# Mutational analysis of a minibinder against a putative nickel-responsive regulator

Target, a putative nickel-responsive regulator: MEKITRIGVSLEPDLLKKFDRLIEKKGYANRSKAVRDLIRKALVTETYEKGDKQVYGTITMVYDHHVGGVTDKLLRYQHDYRRNIMTTSHVHIDHKNCLEVVVVKGKAKSIKEMADKIASVRGVRHGELSITGLE

Starting binder: DNKKLEIFIDLYYEIRRIGDRLIRKGDKKGLKKLIKITIKIIIKASKILKKEEFSEEDQIRFQNKINDLAQFVPYMEYYLQ

Computed backbone of the complex, before any changes:
Amino acid sequence: MEKITRIGVSLEPDLLKKFDRLIEKKGYANRSKAVRDLIRKALVTETYEKGDKQVYGTITMVYDHHVGGVTDKLLRYQHDYRRNIMTTSHVHIDHKNCLEVVVVKGKAKSIKEMADKIASVRGVRHGELSITGLE
Amino acid sequence: DNKKLEIFIDLYYEIRRIGDRLIRKGDKKGLKKLIKITIKIIIKASKILKKEEFSEEDQIRFQNKINDLAQFVPYMEYYLQ
């Protein structure tokens, strides 16, 4: 583990109280862990906004496979972006609905483009992109 | 980029498309046939991965896609019930 640097932070009392309630609700053991995670999330978001950095992520979708053409379109987009796809998991929710998670890597712009195309397909109820990095 | 890996990736997506079409049509006979073919393809792909030399990146890509196709087998079997 790297050497930890301590810092002091001045916050308004009401803001700090709200932050403490939030991190408790989310199950954080302490402020330091919560602050580190917020900082890492902000750095990943900056990479996303630039659009040229390599990131990792997931695209989560729910679709009705009985909707005509939905799977053909989804598979066409996935094949087009196959270099960005690490693995895919697909699970029956019920006889009609599928939950599919596509694990992706690549430039943030490319991953967002793929997610937007997937989300636009008729029959897809959800197309959620989540981005993360290695830091 | 290995030619065999790219052929397998193309085949994966084609099997997914055919399987989905057979499921939508309720074609259980066709689906059973596709499952048997798919299992043979998985076995052959696994042997290729073991016997041939691939970069670390291509080996990971190949193994992940084999696993993805292997997961599709029980997915198709669900619709034979």

All structures and mutational effects described here were predicted computationally, and none was measured.

## 1. Asp1Lys and Tyr75Arg

With Asp1Lys and Tyr75Arg, predicted affinity for the target decreased, and the parent sequence, meaning the best design so far, was retained. Binder position 1, in a loop, made no stable contact in either form. In helix 3, Tyr75 had rested against target His90 and His92 and formed a backbone hydrogen bond to His92. Arginine still reached both histidines but bonded to the His90 backbone instead. An aromatic ring may suit this surface better, although neither mutation was tested alone.

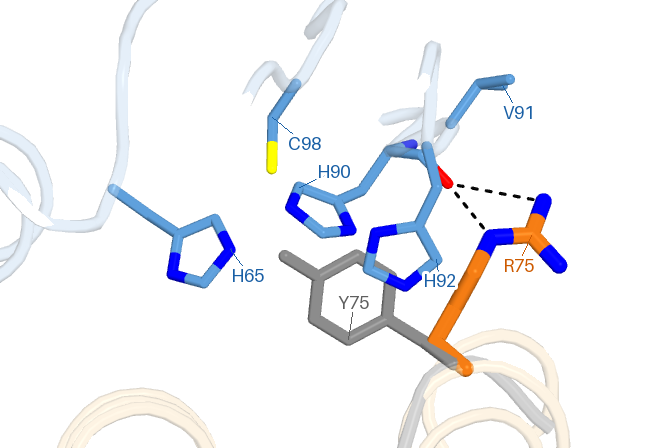
Tyr75Arg near target His90 and His92, with the old side chain gray, the new one orange and target residues blue. These views use one predicted model apiece and draw its polar contacts as dashes; only those that persist from model to model count as bonds in the text.

## 2. Arg16Glu and Ile23Glu

For Arg16Glu with Ile23Glu, predicted binding was far lower, and no reliable complex emerged. In the parent's helix 1, Arg16 lay against target Leu75 and His90 and formed a salt bridge with Glu100, while Ile23 only grazed target His65. Reversing the charge at position 16 plausibly replaced attraction to Glu100 with repulsion, though Ile23Glu may have contributed.

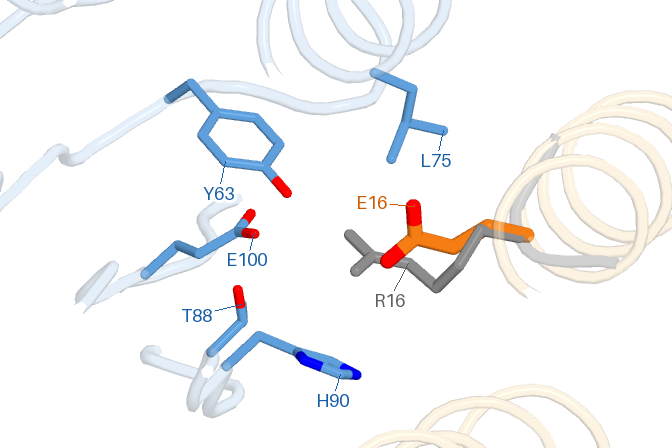
Arg16Glu, laid onto the parent's pose, near target Leu75, His90 and Glu100.

## 3. Tyr13Phe and Asp68Trp

Compared with the parent sequence, the Tyr13Phe, Asp68Trp mutant was predicted to bind far worse and could not be placed reliably. Tyr13, in helix 1, had covered the target's helical residues Leu75, Gln78 and His79. Asp68, in helix 3, had sat against a target strand, hydrogen bonding to Thr87 and the Thr88 backbone. Phenylalanine removed only a hydroxyl, whereas tryptophan put a bulky ring in a close polar contact, making it the likelier cause.

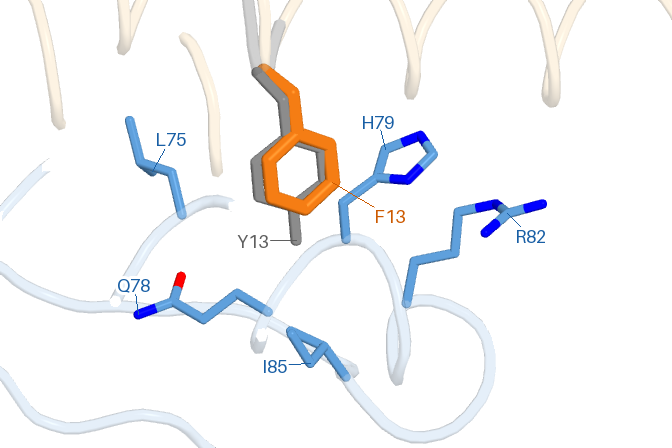
Tyr13Phe near target Leu75, Gln78 and His79.

## 4. Gln71Asn

Following Gln71Asn, predicted affinity was maintained, and the parent was kept. Gln71, in helix 3, had hydrogen bonded to target Ser89, whereas the shorter asparagine made no lasting contact. That bond therefore appeared to contribute little.

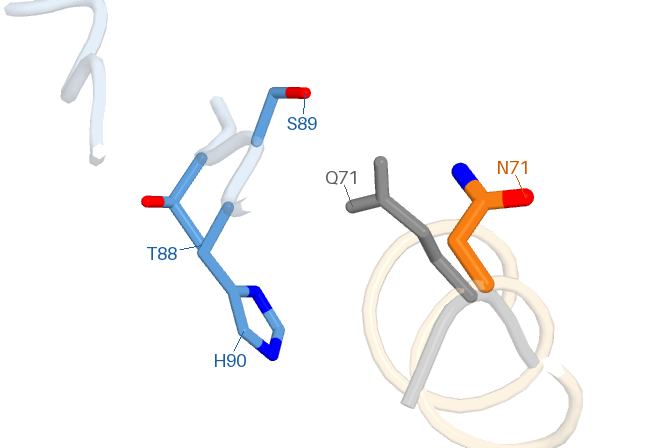
Gln71Asn near target Thr88, Ser89 and His90.

## 5. Gln71Ile and Tyr79Ile

Next to the parent sequence, the Gln71Ile, Tyr79Ile mutant bound far worse in the prediction, with no dependable binding mode. Tyr79, in helix 3, had nestled among target His65, His92 and His95, hydrogen bonding to His65 and His92. Isoleucine offered neither a ring nor a hydroxyl. Since the bond from Gln71 had seemed dispensable, losing Tyr79 was the more plausible explanation, although isoleucine at 71 could have carried its own cost.

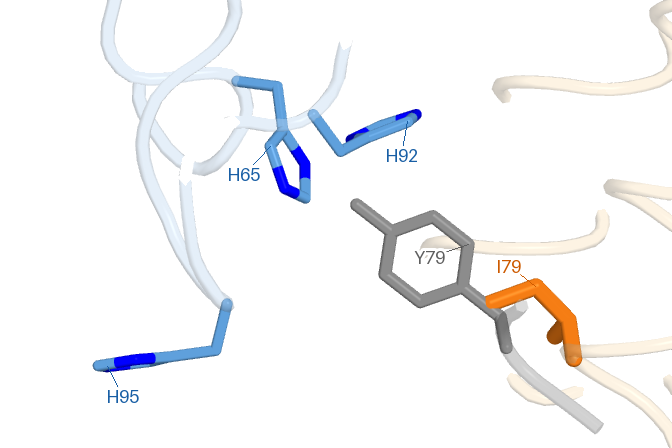
Tyr79Ile near target His65, His92 and His95.

## 6. Arg17Val and Asp68Tyr

The Arg17Val, Asp68Tyr mutant was classed as strongly reducing predicted affinity, and its placement was unresolved. Arg17, in helix 1, had leaned on target Leu75, which the shorter valine might not reach. This was also another large loss involving an aromatic residue at binder position 68, suggesting little room beside target Thr87 and Thr88.

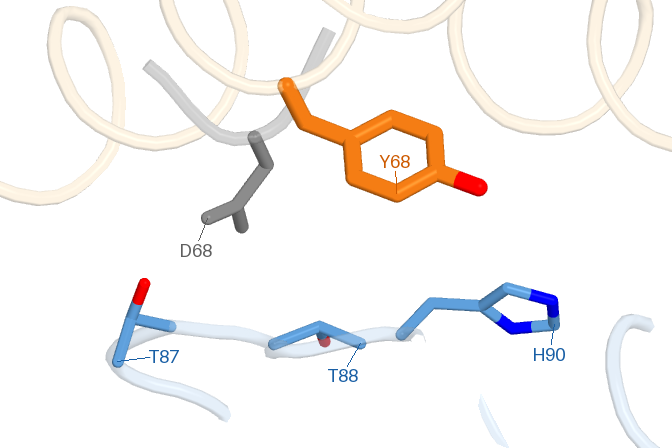
Asp68Tyr near target Thr87, Thr88 and His90.

## 7. Asp10Ser and Asp68Ser

With Asp10Ser and Asp68Ser, affinity was expected to fall. In helix 1, the hydrogen bond from Asp10 to target His79 gave way to a faint contact. Ser68 kept the bonds to target Thr87 and Thr88 but lost aspartate's close packing. New contacts from binder Asn64 to target Met86 and binder Tyr78 to target His95 did not compensate. Serine may have been too short at either site.

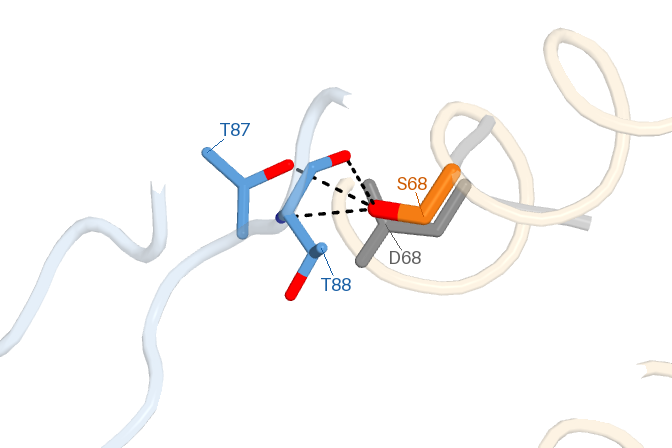
Asp68Ser near target Thr87 and Thr88.

## 8. Tyr12Phe

For Tyr12Phe, computed binding was lower. Both rings, in helix 1, only brushed target Thr88, so the contacts did not explain why the hydroxyl mattered.

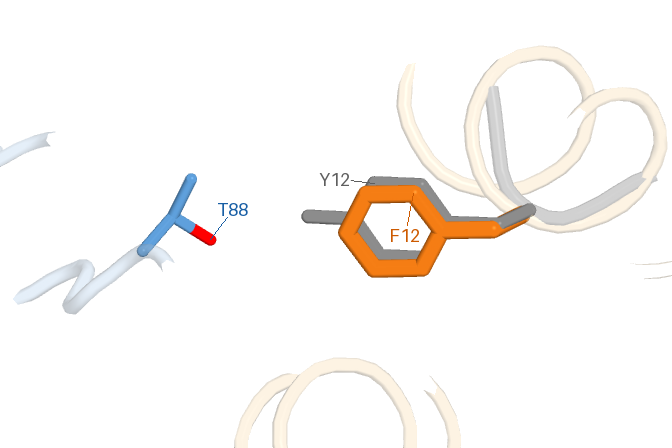
Tyr12Phe near target Thr88.

## 9. Tyr13Phe

Set against the parent sequence, Tyr13Phe alone was predicted to be equivalent and was not adopted. Phenylalanine preserved the packing against target Leu75, Gln78 and His79, although binder Arg17 lost touch with Leu75. The hydroxyl thus seemed unnecessary, which further implicated Asp68Trp in mutant 3.

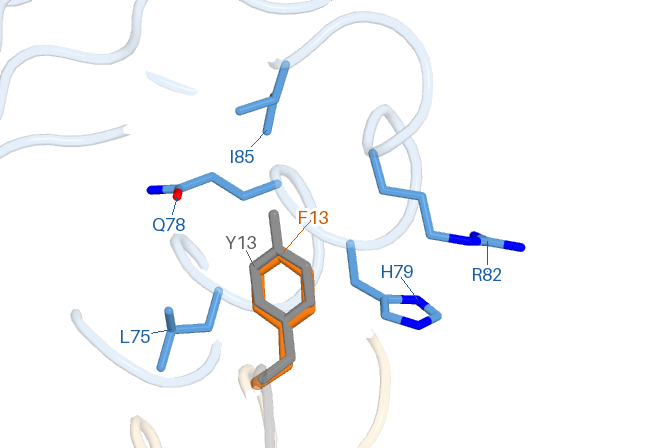
Tyr13Phe beside target Leu75, Gln78, His79 and Arg82.

## 10. Ile39Lys

Following Ile39Lys, predicted affinity increased, and this mutant became the parent sequence. Neither residue, in helix 2, made lasting contact with the target, but Arg24 in binder helix 1 gained packing against target His66. Any benefit was presumably indirect, and the contacts did not reveal how it arose.

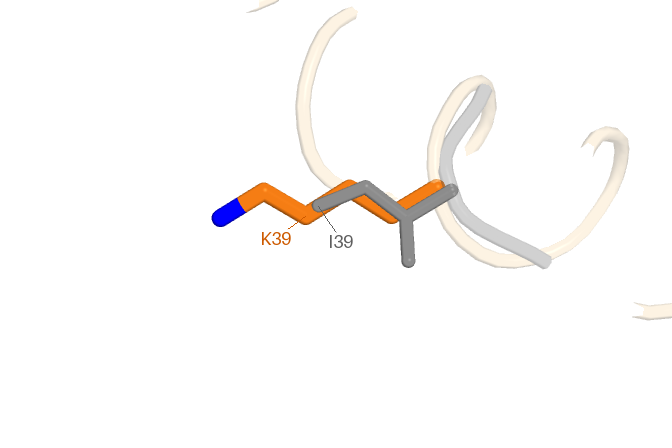
Ile39Lys, with no target residue close enough to be drawn.

## 11. Tyr13His and Phe72Ile

Next to the new parent, the Tyr13His, Phe72Ile mutant was modelled as binding worse. His13 retained target His79 but lost Leu75 and Gln78. Ile72, in helix 3, still met target His90, as phenylalanine had, and binder Arg16 gained a hydrogen bond to that histidine. The smaller, more polar ring at 13 probably covered the target helix less well, though losing the ring at 72 may also have mattered.

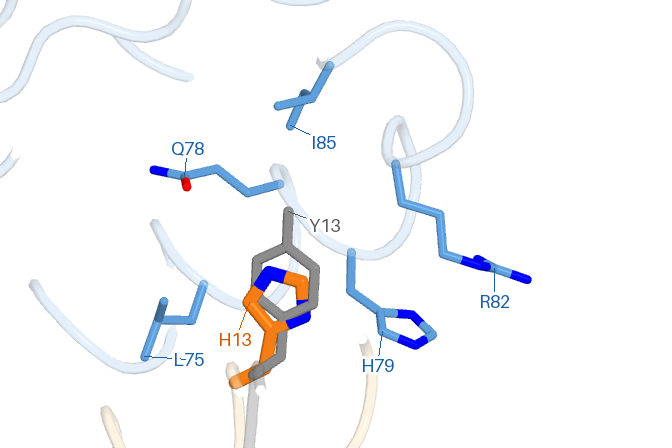
Tyr13His near target Leu75, Gln78 and His79.

## 12. Arg24His and Glu57Ile

The Arg24His, Glu57Ile mutant was classed as neutral for predicted affinity and was set aside. Binder position 24 exchanged packing against target His66 for a glancing contact with His65. In helix 3, Glu57 had skimmed target Lys105, and isoleucine skimmed Met86 as well. Binder Arg16 lost target His90 and its Glu100 salt bridge, while binder Asn64 switched from the target's Met86 backbone to that of Thr88. New contacts from binder Arg17 to target Arg76 and binder Lys65 to target Thr88 may have offset the losses.

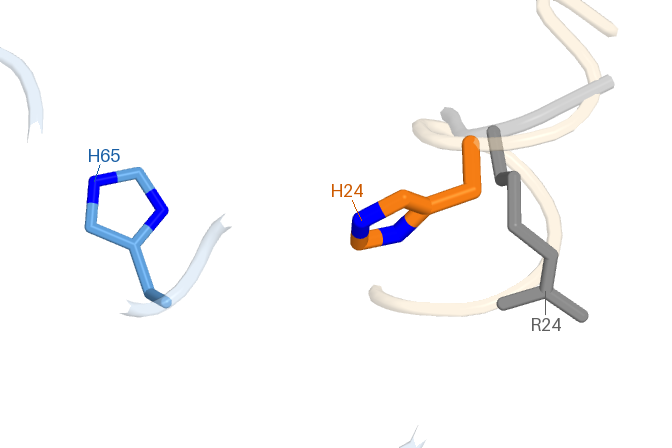
Arg24His near target His65, with the parent binder laid onto the mutant's pose.

## 13. Ile23Lys and Glu57Leu

With Ile23Lys and Glu57Leu, affinity was expected to stay level, so the parent stood. Lys23 lost the light contact with target His65, Leu57 settled against target Met86 and Lys105, and the binder shifted. Binder Asp10 and Arg61 engaged target Arg82, and binder Arg17 reached target Arg76. Binder Arg24 left target His66, and binder Arg16 again lost target His90 and Glu100. The Glu100 salt bridge therefore appeared replaceable when other contacts formed.

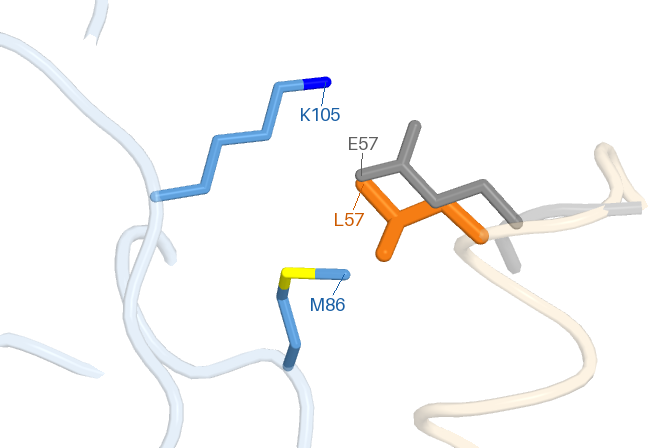
Glu57Leu near target Met86 and Lys105, with the parent binder laid onto the mutant's pose.

## 14. Tyr75Phe

For Tyr75Phe, predicted binding was steady, and tyrosine was retained. Phenylalanine kept the packing against target His90 and His92 and the backbone bond to His92, and also reached Val91 and Cys98. Binder Gln71 gained packing against target Ser89. These additions brought no clear benefit, but together with mutant 1 the result suggested that the ring mattered more than its hydroxyl.

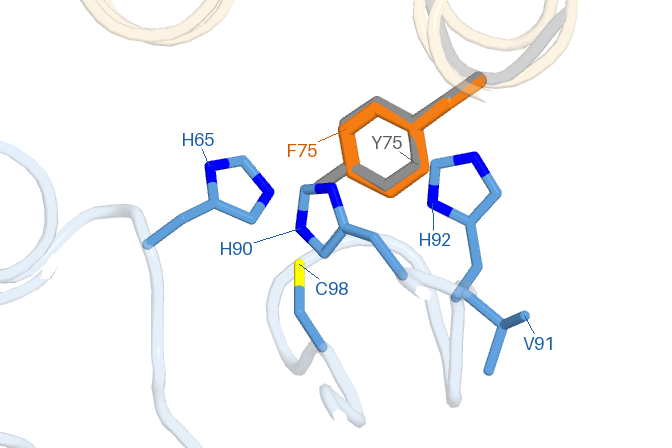
Tyr75Phe near target His90, Val91, His92 and Cys98.

## 15. Asp1Met and Phe72Trp

Compared with the parent sequence, the Asp1Met, Phe72Trp mutant was predicted to bind better and replaced it. Unlike aspartate, Met1 lay against target Arg83, whereas Trp72 touched target His90 more lightly than phenylalanine had. Binder Arg16 gained a hydrogen bond to target His90, Ile23 closed on target His65, and Arg61 bonded to the target's Arg83 backbone. Binder Glu6 lost its salt bridge to target Arg82. Methionine's flexible, nonpolar chain may have suited the aliphatic part of Arg83, but neither mutation could be credited alone.

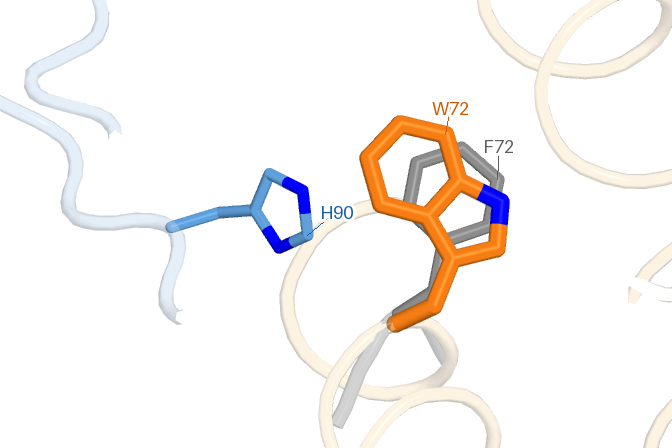
Phe72Trp near target His90.

## 16. Tyr13Phe and Asp20Ser

Following Tyr13Phe and Asp20Ser, predicted affinity increased, and both mutations were carried forward. Phe13 covered target Leu75, Gln78 and His79 as tyrosine had, and Ser20, in helix 1, met target Thr71 as aspartate had. These unchanged contacts did not explain the gain. The earlier neutrality of Tyr13Phe hinted at a role for Asp20Ser, but that result came from a different parent.

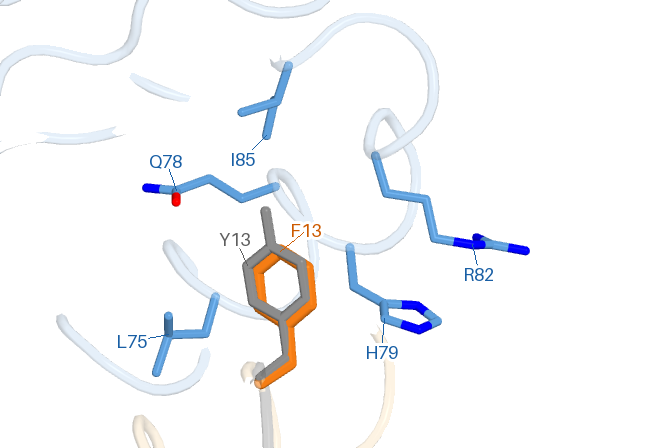
Tyr13Phe against target Leu75, Gln78 and His79.

## What the predictions favored

The best design overall carried Asp1Met, Tyr13Phe, Asp20Ser, Ile39Lys and Phe72Trp. It was predicted to bind far better than the starting binder, through a confidently modelled interface.

Final binder: MNKKLEIFIDLYFEIRRIGSRLIRKGDKKGLKKLIKITKKIIIKASKILKKEEFSEEDQIRFQNKINDLAQWVPYMEYYLQ

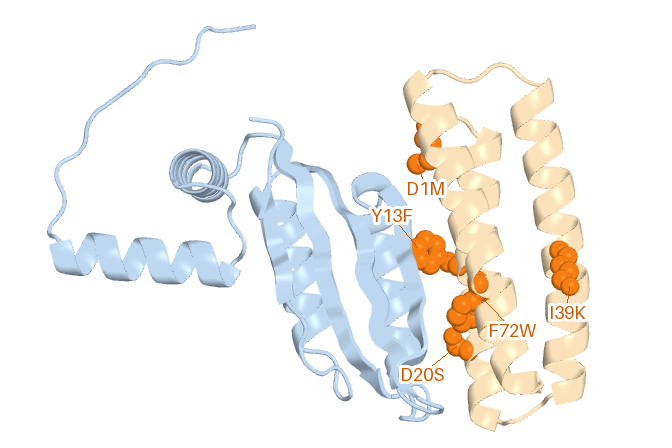
The final complex, with the target pale blue, the binder pale orange and side chains that differ from the start as orange spheres.

Binder helices 1 and 3 carried the interface. In helix 1, the predictions favored tyrosine or phenylalanine at 13 over target Leu75, Gln78 and His79, Asp10 bonding to target His79, and Arg16 near target Glu100. In helix 3, they favored aspartate at 68 against target Thr87 and Thr88, an aromatic ring at 75 against target His90 and His92, and tyrosine at 79 among target His65, His92 and His95. Met1, Ser20, Lys39 and Trp72 accompanied gains, though only Lys39 was tested alone.

The predictions disfavored removing the hydroxyl of binder Tyr12. On evidence from paired mutations only, they also argued against bulky rings at 68, a negative charge at 16, isoleucine at 79 and histidine at 13.